Q: The target is an HTH marR-type domain-containing protein from Streptosporangiaceae, possibly just one domain of it: MAEPMTVEGAVHPTAYGAEGLDGLSCMMAQTARGHRVLLAALLAEIDLYPGQDRALSALWENGPQSQNALARILGIDVSTMTKMLQRLERSGFVSRSPCPANRRISIVSTTPAGDALRPEVERVAAELHRRMTRGLTPEQVETLLSLLDTVRENVCPEAMSGDGSCAL

The starting design is a 71-residue minibinder: MPSRPMTDEEEERFEDLHRAFRRAFRRIRAKGHMTRDDYRRLASLYDQMQDLWNQATGNGGSGDNLFFSYF

A model of the two together, with the target as the first chain:
Amino acid sequence: MAEPMTVEGAVHPTAYGAEGLDGLSCMMAQTARGHRVLLAALLAEIDLYPGQDRALSALWENGPQSQNALARILGIDVSTMTKMLQRLERSGFVSRSPCPANRRISIVSTTPAGDALRPEVERVAAELHRRMTRGLTPEQVETLLSLLDTVRENVCPEAMSGDGSCAL
Amino acid sequence: MPSRPMTDEEEERFEDLHRAFRRAFRRIRAKGHMTRDDYRRLASLYDQMQDLWNQATGNGGSGDNLFFSYF
Repeated sequence: MAEPMTVEGAVHPTAYGAEGLDGLSCMMAQTARGHRVLLAALLAEIDLYPGQDRALSALWENGPQSQNALARILGIDVSTMTKMLQRLERSGFVSRSPCPANRRISIVSTTPAGDALRPEVERVAAELHRRMTRGLTPEQVETLLSLLDTVRENVCPEAMSGDGSCAL
Repeated sequence: MPSRPMTDEEEERFEDLHRAFRRAFRRIRAKGHMTRDDYRRLASLYDQMQDLWNQATGNGGSGDNLFFSYF
């Protein structure tokens, strides 16, 4: 048995780390992690934790509303919503007050400081998009979205949505 | 495991990590590029915050933890 040709050169992990392709599943996981880290870093520059941007967006779109209604909109449990709102209130971006009609209900509103964050959150979204798409043409971005939509349908059978559902 | 409030010590530690995370990213932004070592440091701070959040909040609460949950 003649073993093996020396055609294959040494493969260094660093040469294949960020650019190396271990396979589709690994690439998807690394991409998702990189996306989460980058978004969190961009939000940290404006004193937001991940998820708080979604809560503020819901308040900007719908106005003041109960804590339970926010939890339903974001699809999270009430205890998680409570912790997030406590942090947002400590940061000065929201306030909570009893509903006049039922003091057991907590109404959440943005503050002027919270409202001032809207253009900053929009800048975070634009910067994230720019960094993610660096080196891609608009046609390549469209293809990537189409391919990822197909992959999402294969792994999330209950996610029946049109174009742009997850990101949009 | 039921969710519980973070202690004052856990809150302080989490906020310290978040400030360190923000500072690390600002240094990267100031130099205009991110090396692999820069990313590893940033990701390590992200992981420490996530681990602290998970440990302090019961680690297995049902549903996504909105702080670090996306999809």

How does it sit?

A: Every structure and effect described here is predicted, and none rests on binding measurements. Two binder helices flank the target helix spanning R33 to E45. From helix 1, F21 and F25 cover its alanines and leucines, while F14 and H18 reach target Y49. From helix 2, Y39 and Y46 meet target V37. Salt bridges ring this patch, and the binder's aromatic tail lies around target P50.

Q: What does L66M do, in the loop after helix 2?

A: The mutant ranks level with the start. L66 only grazes target P50, G51, T80 and M84, whereas the more flexible methionine rests against target Y49. Exchanging one hydrophobic contact for another brings no advantage, so leucine stays.

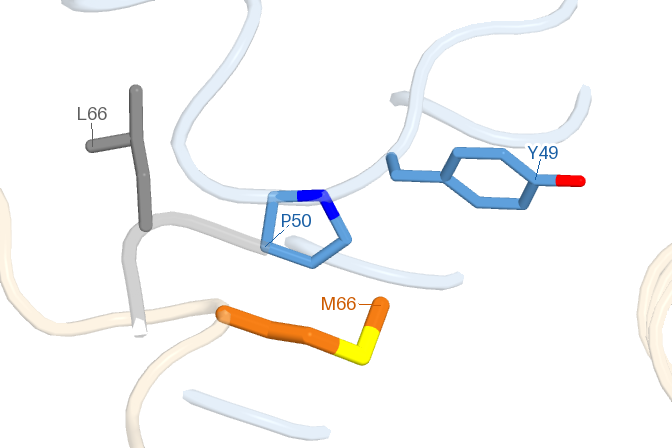
L66M near target Y49 and P50, with the old binder overlaid on the new pose; in the close-ups, old side chains are gray, new ones orange and target residues blue. The close-ups each come from a single predicted structure, whose polar contacts are dashed; the text goes by what most predictions agree on, which may be fewer bonds.

Q: And H18I, in helix 1?

A: It is predicted to impair binding. Histidine touches both target A44 and Y49, but isoleucine keeps only Y49, and binder Y70 loses its hydrogen bond to target D53. A flat, polar ring may fit this junction of helix and loop better than a branched hydrocarbon.

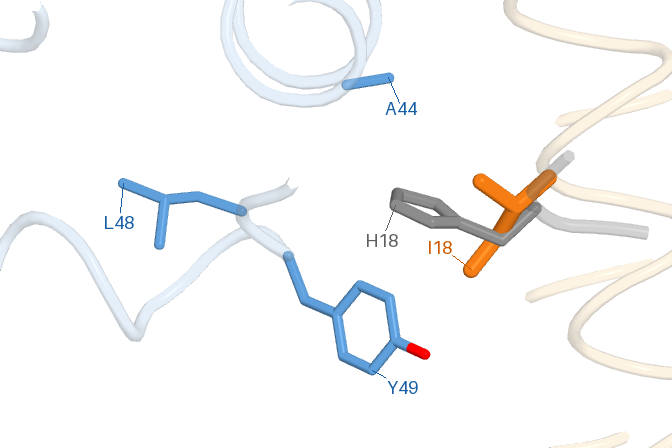
H18I with target A44, L48 and Y49.

Q: What about F21L, one turn further along?

A: This mutant ranks higher and becomes the running best. Leucine covers the same target A40, A41 and A44 as phenylalanine. The differences lie elsewhere: binder H18 now touches target D47 and hydrogen-bonds to the backbone of target L48, and binder Y46 hydrogen-bonds to target R36, although binder L42 and T57 lose contacts. The smaller side chain probably lets its neighbors settle better against this flat alanine patch.

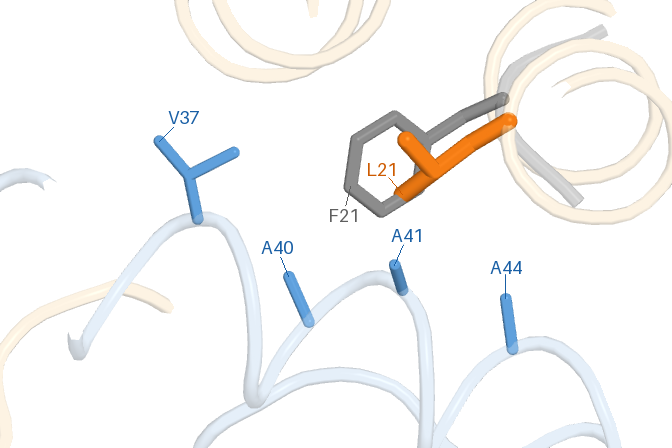
F21L with target V37, A40, A41 and A44.

Q: With L21 in place, how does M1S/L66I/F71Y fare?

A: Its rank is essentially unchanged, so the edits are dropped. Neither residue at position 1 holds onto the target. L66, which lies against target I76 and T80 in the running best, becomes an isoleucine that just brushes P50. Position 71 trades target H35 for a faint touch on R36, and binder Y70 loses L39 and its bond to D53. These tail contacts seem dispensable, including the bond also lost with H18I.

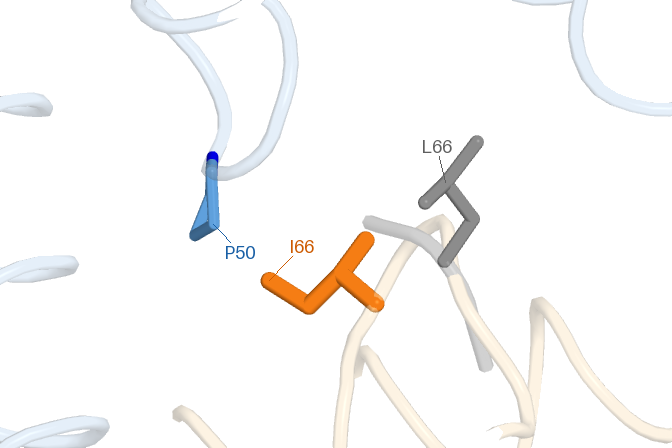
L66I near target P50, with the old binder overlaid on the new pose.

Q: Y39F removes a hydroxyl from helix 2. Does that matter?

A: Predicted binding hardly moves. Either ring lies over target G34 and V37, suggesting that the ring does the work and the hydroxyl is optional. A new hydrogen bond from the backbone of binder S69 to target R54 brings no clear benefit, and Y39 remains.

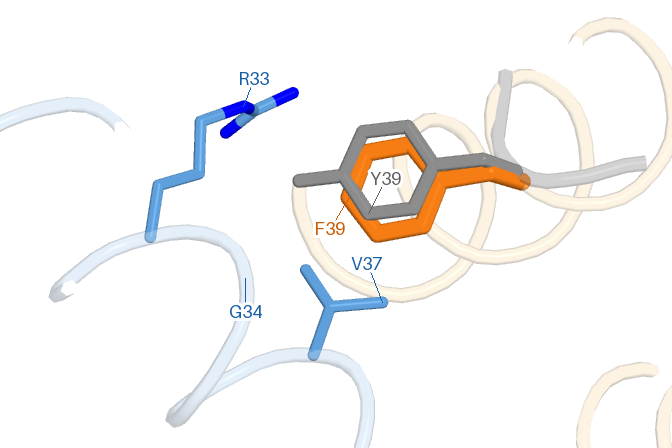
Y39F with target R33, G34 and V37.

Q: What happens with L21I/F25Y/R29L, all along helix 1?

A: The mutant ranks far lower. I21 retains only target A41 from the alanine patch. Y25 keeps phenylalanine's contacts with target L38, A41, L42 and E45, but brings a hydroxyl to a largely oily site. L29 gives up arginine's salt bridges to target E45 and E127, though it also removes the like charge near R131. Lost packing and charge pairing are plausible causes, but no single edit can be blamed.

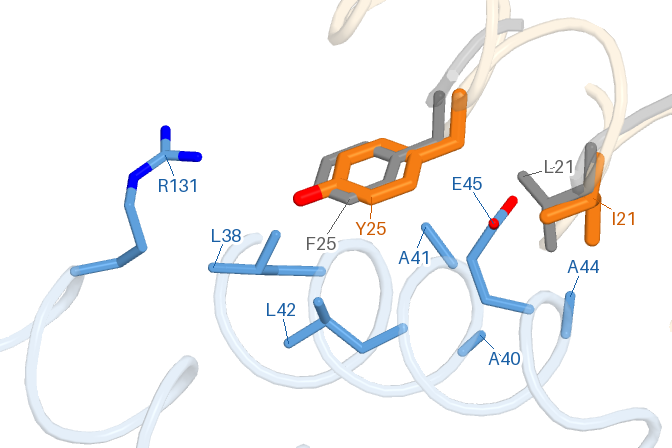
F25Y and L21I with target L38, A40, A41, L42, A44, E45 and R131.

Q: How about R22K?

A: It neither raises nor lowers the rank appreciably, and is not kept. Lysine, like arginine, runs along target A44 and E45 and forms a salt bridge with target D47. Either long, positive side chain seems to serve, even though binder Y46 and Y70 lose hydrogen bonds.

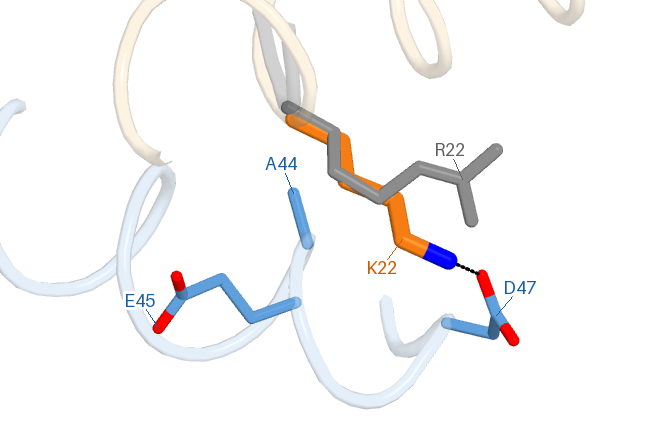
R22K with target A44, E45 and D47.

Q: And E11K/R22M/R26D, also in helix 1?

A: These edits are predicted to impair binding severely, and the mutant cannot be placed reliably on the target. In the running best, E11 pairs with target R87, R22 pairs with target D47, and R26 rests against target E45. Reversing two charges and removing the third would plausibly replace attraction with repulsion, but that is inferred from the old contacts alone.

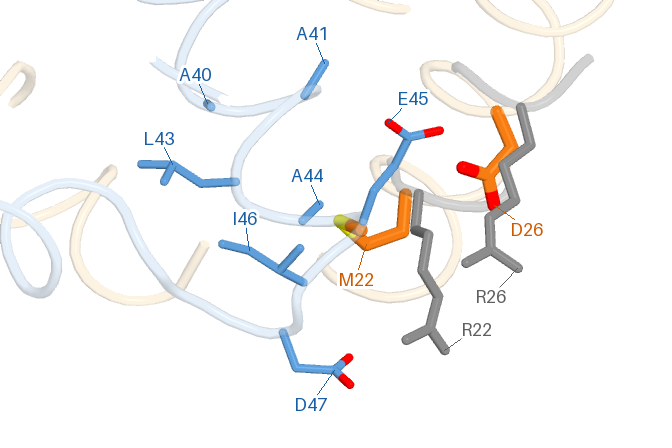
R22M and R26D overlaid on the earlier design's pose, near target A44, E45 and D47.

Q: What does F71R do at the binder's last residue?

A: The ranking stays about where it is. Phenylalanine touches target H35, while arginine moves to G75. Binder F67 leaves target Y49, and Y70 again loses its bond to D53. The tip of the tail appears tolerant even of a charge, and the running best stands.

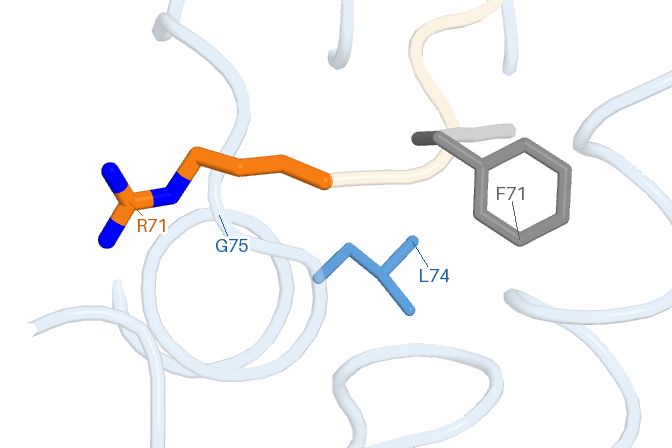
F71R near target L74 and G75, with the old binder overlaid on the new pose.

Q: How does Y46I/W53F/F71L compare, with two edits in helix 2 and one in the tail?

A: It ranks lower. I46 still meets target V37 and A40 but loses tyrosine's packing and hydrogen bond with target R36. The smaller ring at 53 touches target T80 and K83 instead of K83 and R87, and L71 has no lasting contact. Since position 71 tolerates other substitutions, shrinking the helix 2 aromatics is the likelier cause, though neither is tested alone.

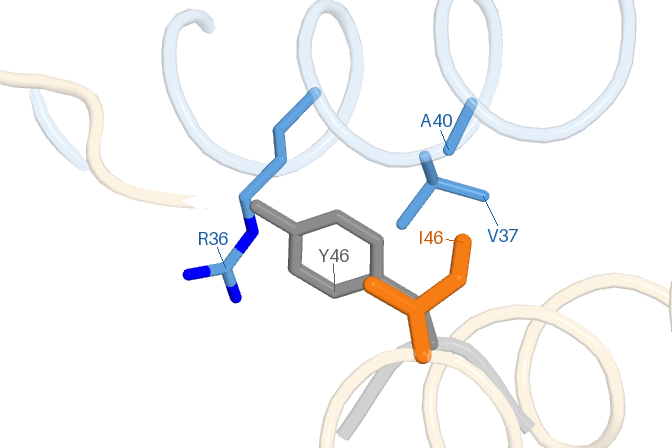
Y46I with target R36, V37 and A40.

Q: What about F25N/A43W/Y70K?

A: A large drop in binding is predicted. N25 hydrogen-bonds to target E45 and R131 but abandons L38 and L42. W43 spreads from target V37 onto R33 and G34, while binder Y39 loses G34 and V37, perhaps crowded out. K70 leaves tyrosine's site among target H35, L39, D53 and R54 for S165. Whichever edit matters most, the new contacts apparently cannot replace so much aromatic packing.

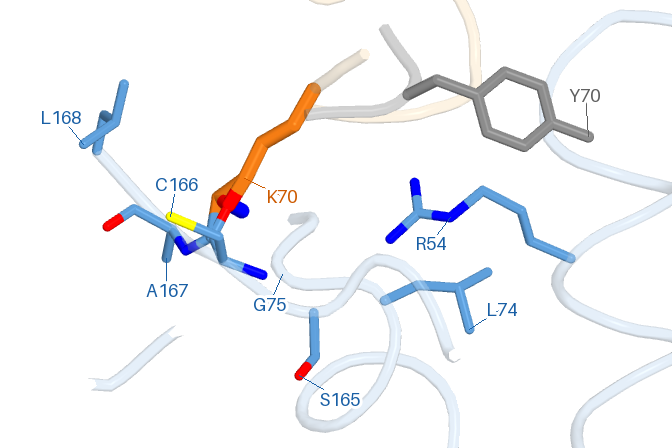
Y70K with target R54, L74, G75 and S165 to L168.

Q: M6Y/E11Y/L21Y puts tyrosines in the opening loop and helix 1. What is the result?

A: The mutant falls below the running best. Y6 leans on target K83, where methionine only skims R87. Y11 touches R87 but cannot form glutamate's salt bridge. Y21 hydrogen-bonds to the backbone of target V37 and keeps A40 and A41, yet loses A44. The missing charge pair or the renewed bulk at 21 could each contribute.

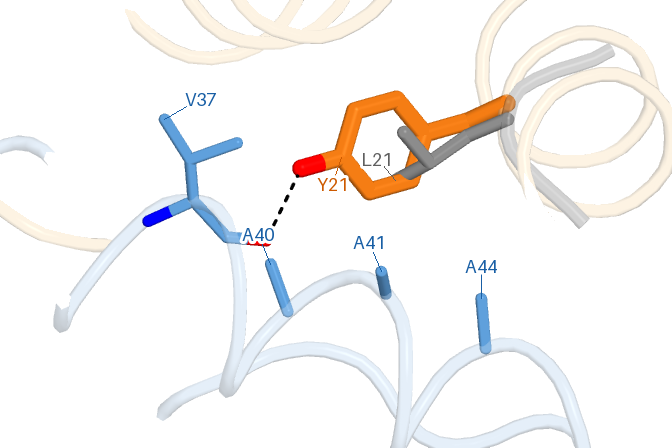
L21Y with target V37, A40, A41 and A44.

Q: And E15Q/F68Y/F71Y?

A: It ranks about the same, although the pose shifts. In helix 1, Q15 hydrogen-bonds to target Y49, which glutamate scarcely reaches. In the tail, position 68 moves from target P50 to L39, and position 71 from H35 to A159. The tail seems to have several comparable resting places, and none of these edits is carried forward.

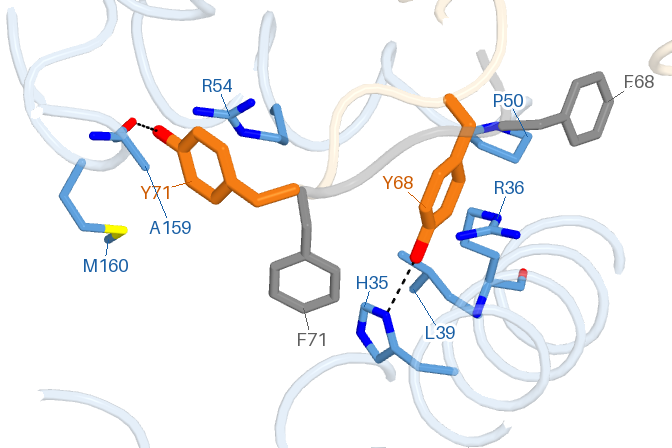
F68Y and F71Y with target H35, R36, L39, P50, R54, A159 and M160.

Q: What does N59H do, just past helix 2?

A: Predicted binding is much as before, so asparagine stays. It has no stable partner, whereas histidine hydrogen-bonds to target D77. A bond from a loop at the rim may earn little because water competes for the same groups.

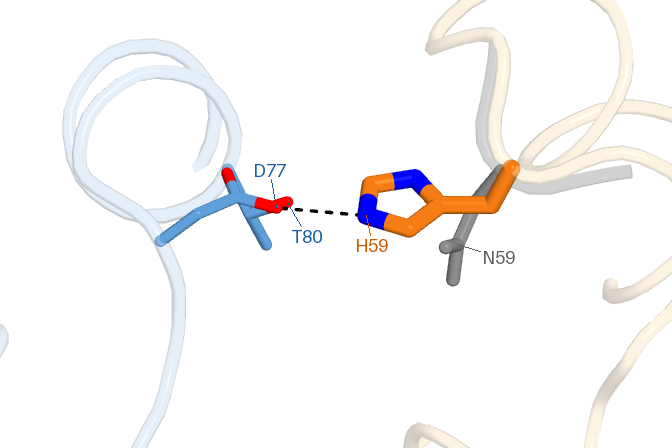
N59H with target D77 and T80.

Q: How does R26Q/R29Y/F67E do?

A: Together the edits are predicted to impair binding. Q26 almost loses target E45, and Y29 gives up the salt bridges to E45 and E127, only grazing R131. E67 leaves target Y49 and P50 for a marginal contact with R36, and binder L21 slips off A44. Removing positive charge from an acidic patch is a reasonable explanation, but the lost tail ring may also count.

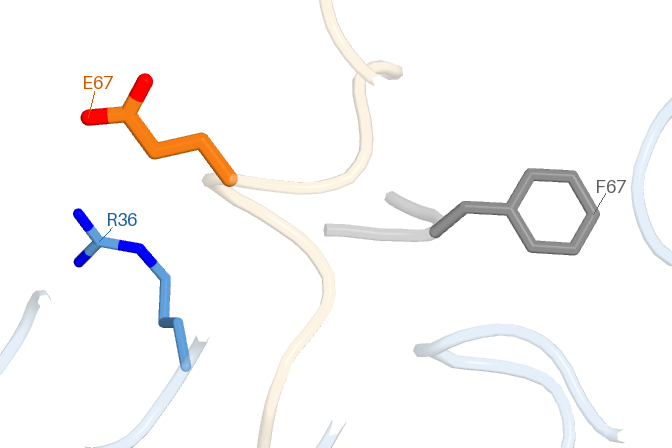
F67E near target R36, with the old binder overlaid on the new pose.

Q: What about L21F/R36E/N65S?

A: This one ranks lower. Binder positions 36 and 65 make no consistent target contact before or after. F21 covers the same alanines as leucine, but the hydrogen bonds from binder H18 to target L48 and from binder Y46 to target R36 disappear. Those are the bonds gained with F21L, which points to position 21, though indirect effects of the other edits remain possible.

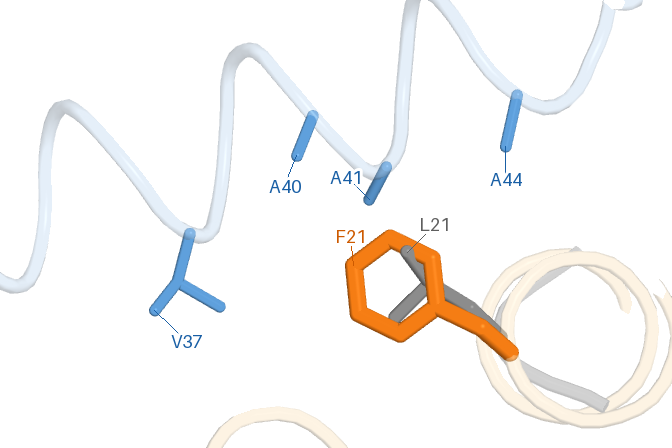
L21F with target V37, A40, A41 and A44.

Q: And P5D/F14Y/R22K, in the opening loop and helix 1?

A: The combination is predicted to improve binding and becomes the running best. D5 forms a salt bridge with target K83, where proline has no regular partner. Y14 keeps target Y49 and also reaches R87, while K22 preserves arginine's contacts. The pose shifts, and binder R26, F67 and F68 lose some packing. Because R22K alone makes little difference, the gain probably involves D5 or Y14, but their contributions cannot be separated.

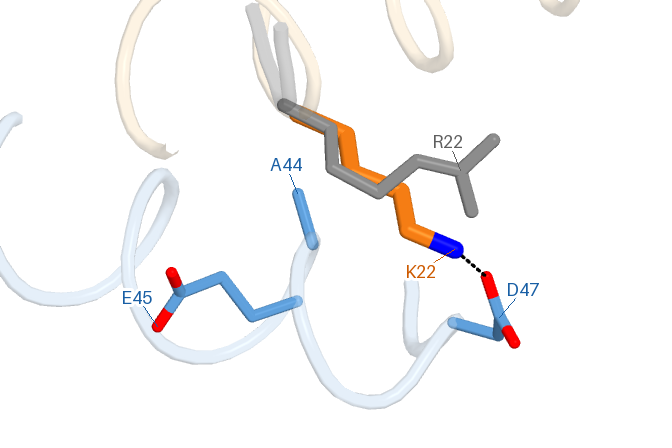
R22K with target A44, E45 and D47.

Q: Which design is best overall?

A: That last mutant, which ranks higher than the start and has a confidently predicted interface. It carries P5D/F14Y/F21L/R22K: MPSRDMTDEEEERYEDLHRALKRAFRRIRAKGHMTRDDYRRLASLYDQMQDLWNQATGNGGSGDNLFFSYF

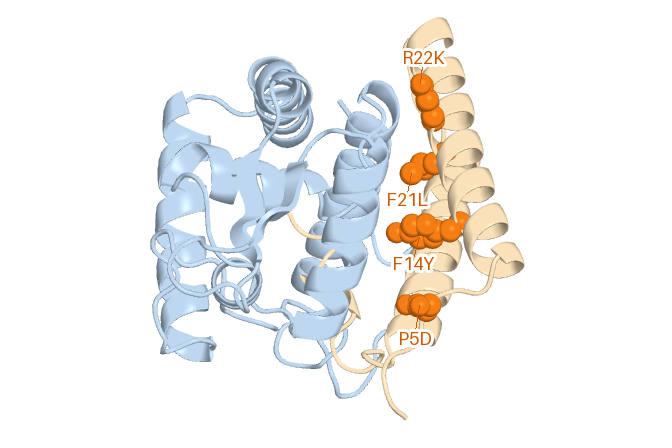
The final complex, with the target pale blue, the binder pale orange and the side chains that differ from the start as orange spheres.

Q: What does this target want from a binder?

A: The predictions favor a snug hydrophobic fit along the target's R33 to E45 helix. Leucine at binder position 21, over target A40, A41 and A44, has the clearest support, and histidine beats isoleucine at 18. Evidence from combined edits favors phenylalanine at 25, against target L38 and L42, and large aromatics at 46 and 53. Either tyrosine or phenylalanine serves at 39, and tyrosine at 14 spans target Y49 and R87 in the best design.

Around that core, the predictions favor complementary charges: acids at binder 5 and 11 facing target K83, R87 and R90, lysine or arginine at 22 facing target D47, and arginine at 29 facing target E45 and E127. They disfavor mutants that strip or reverse those charges, put a ring or isoleucine at 21, or shrink the aromatics and replace them with polar groups. Reshuffling loop contacts at 59, 66, 68 and 71 offers little predicted gain.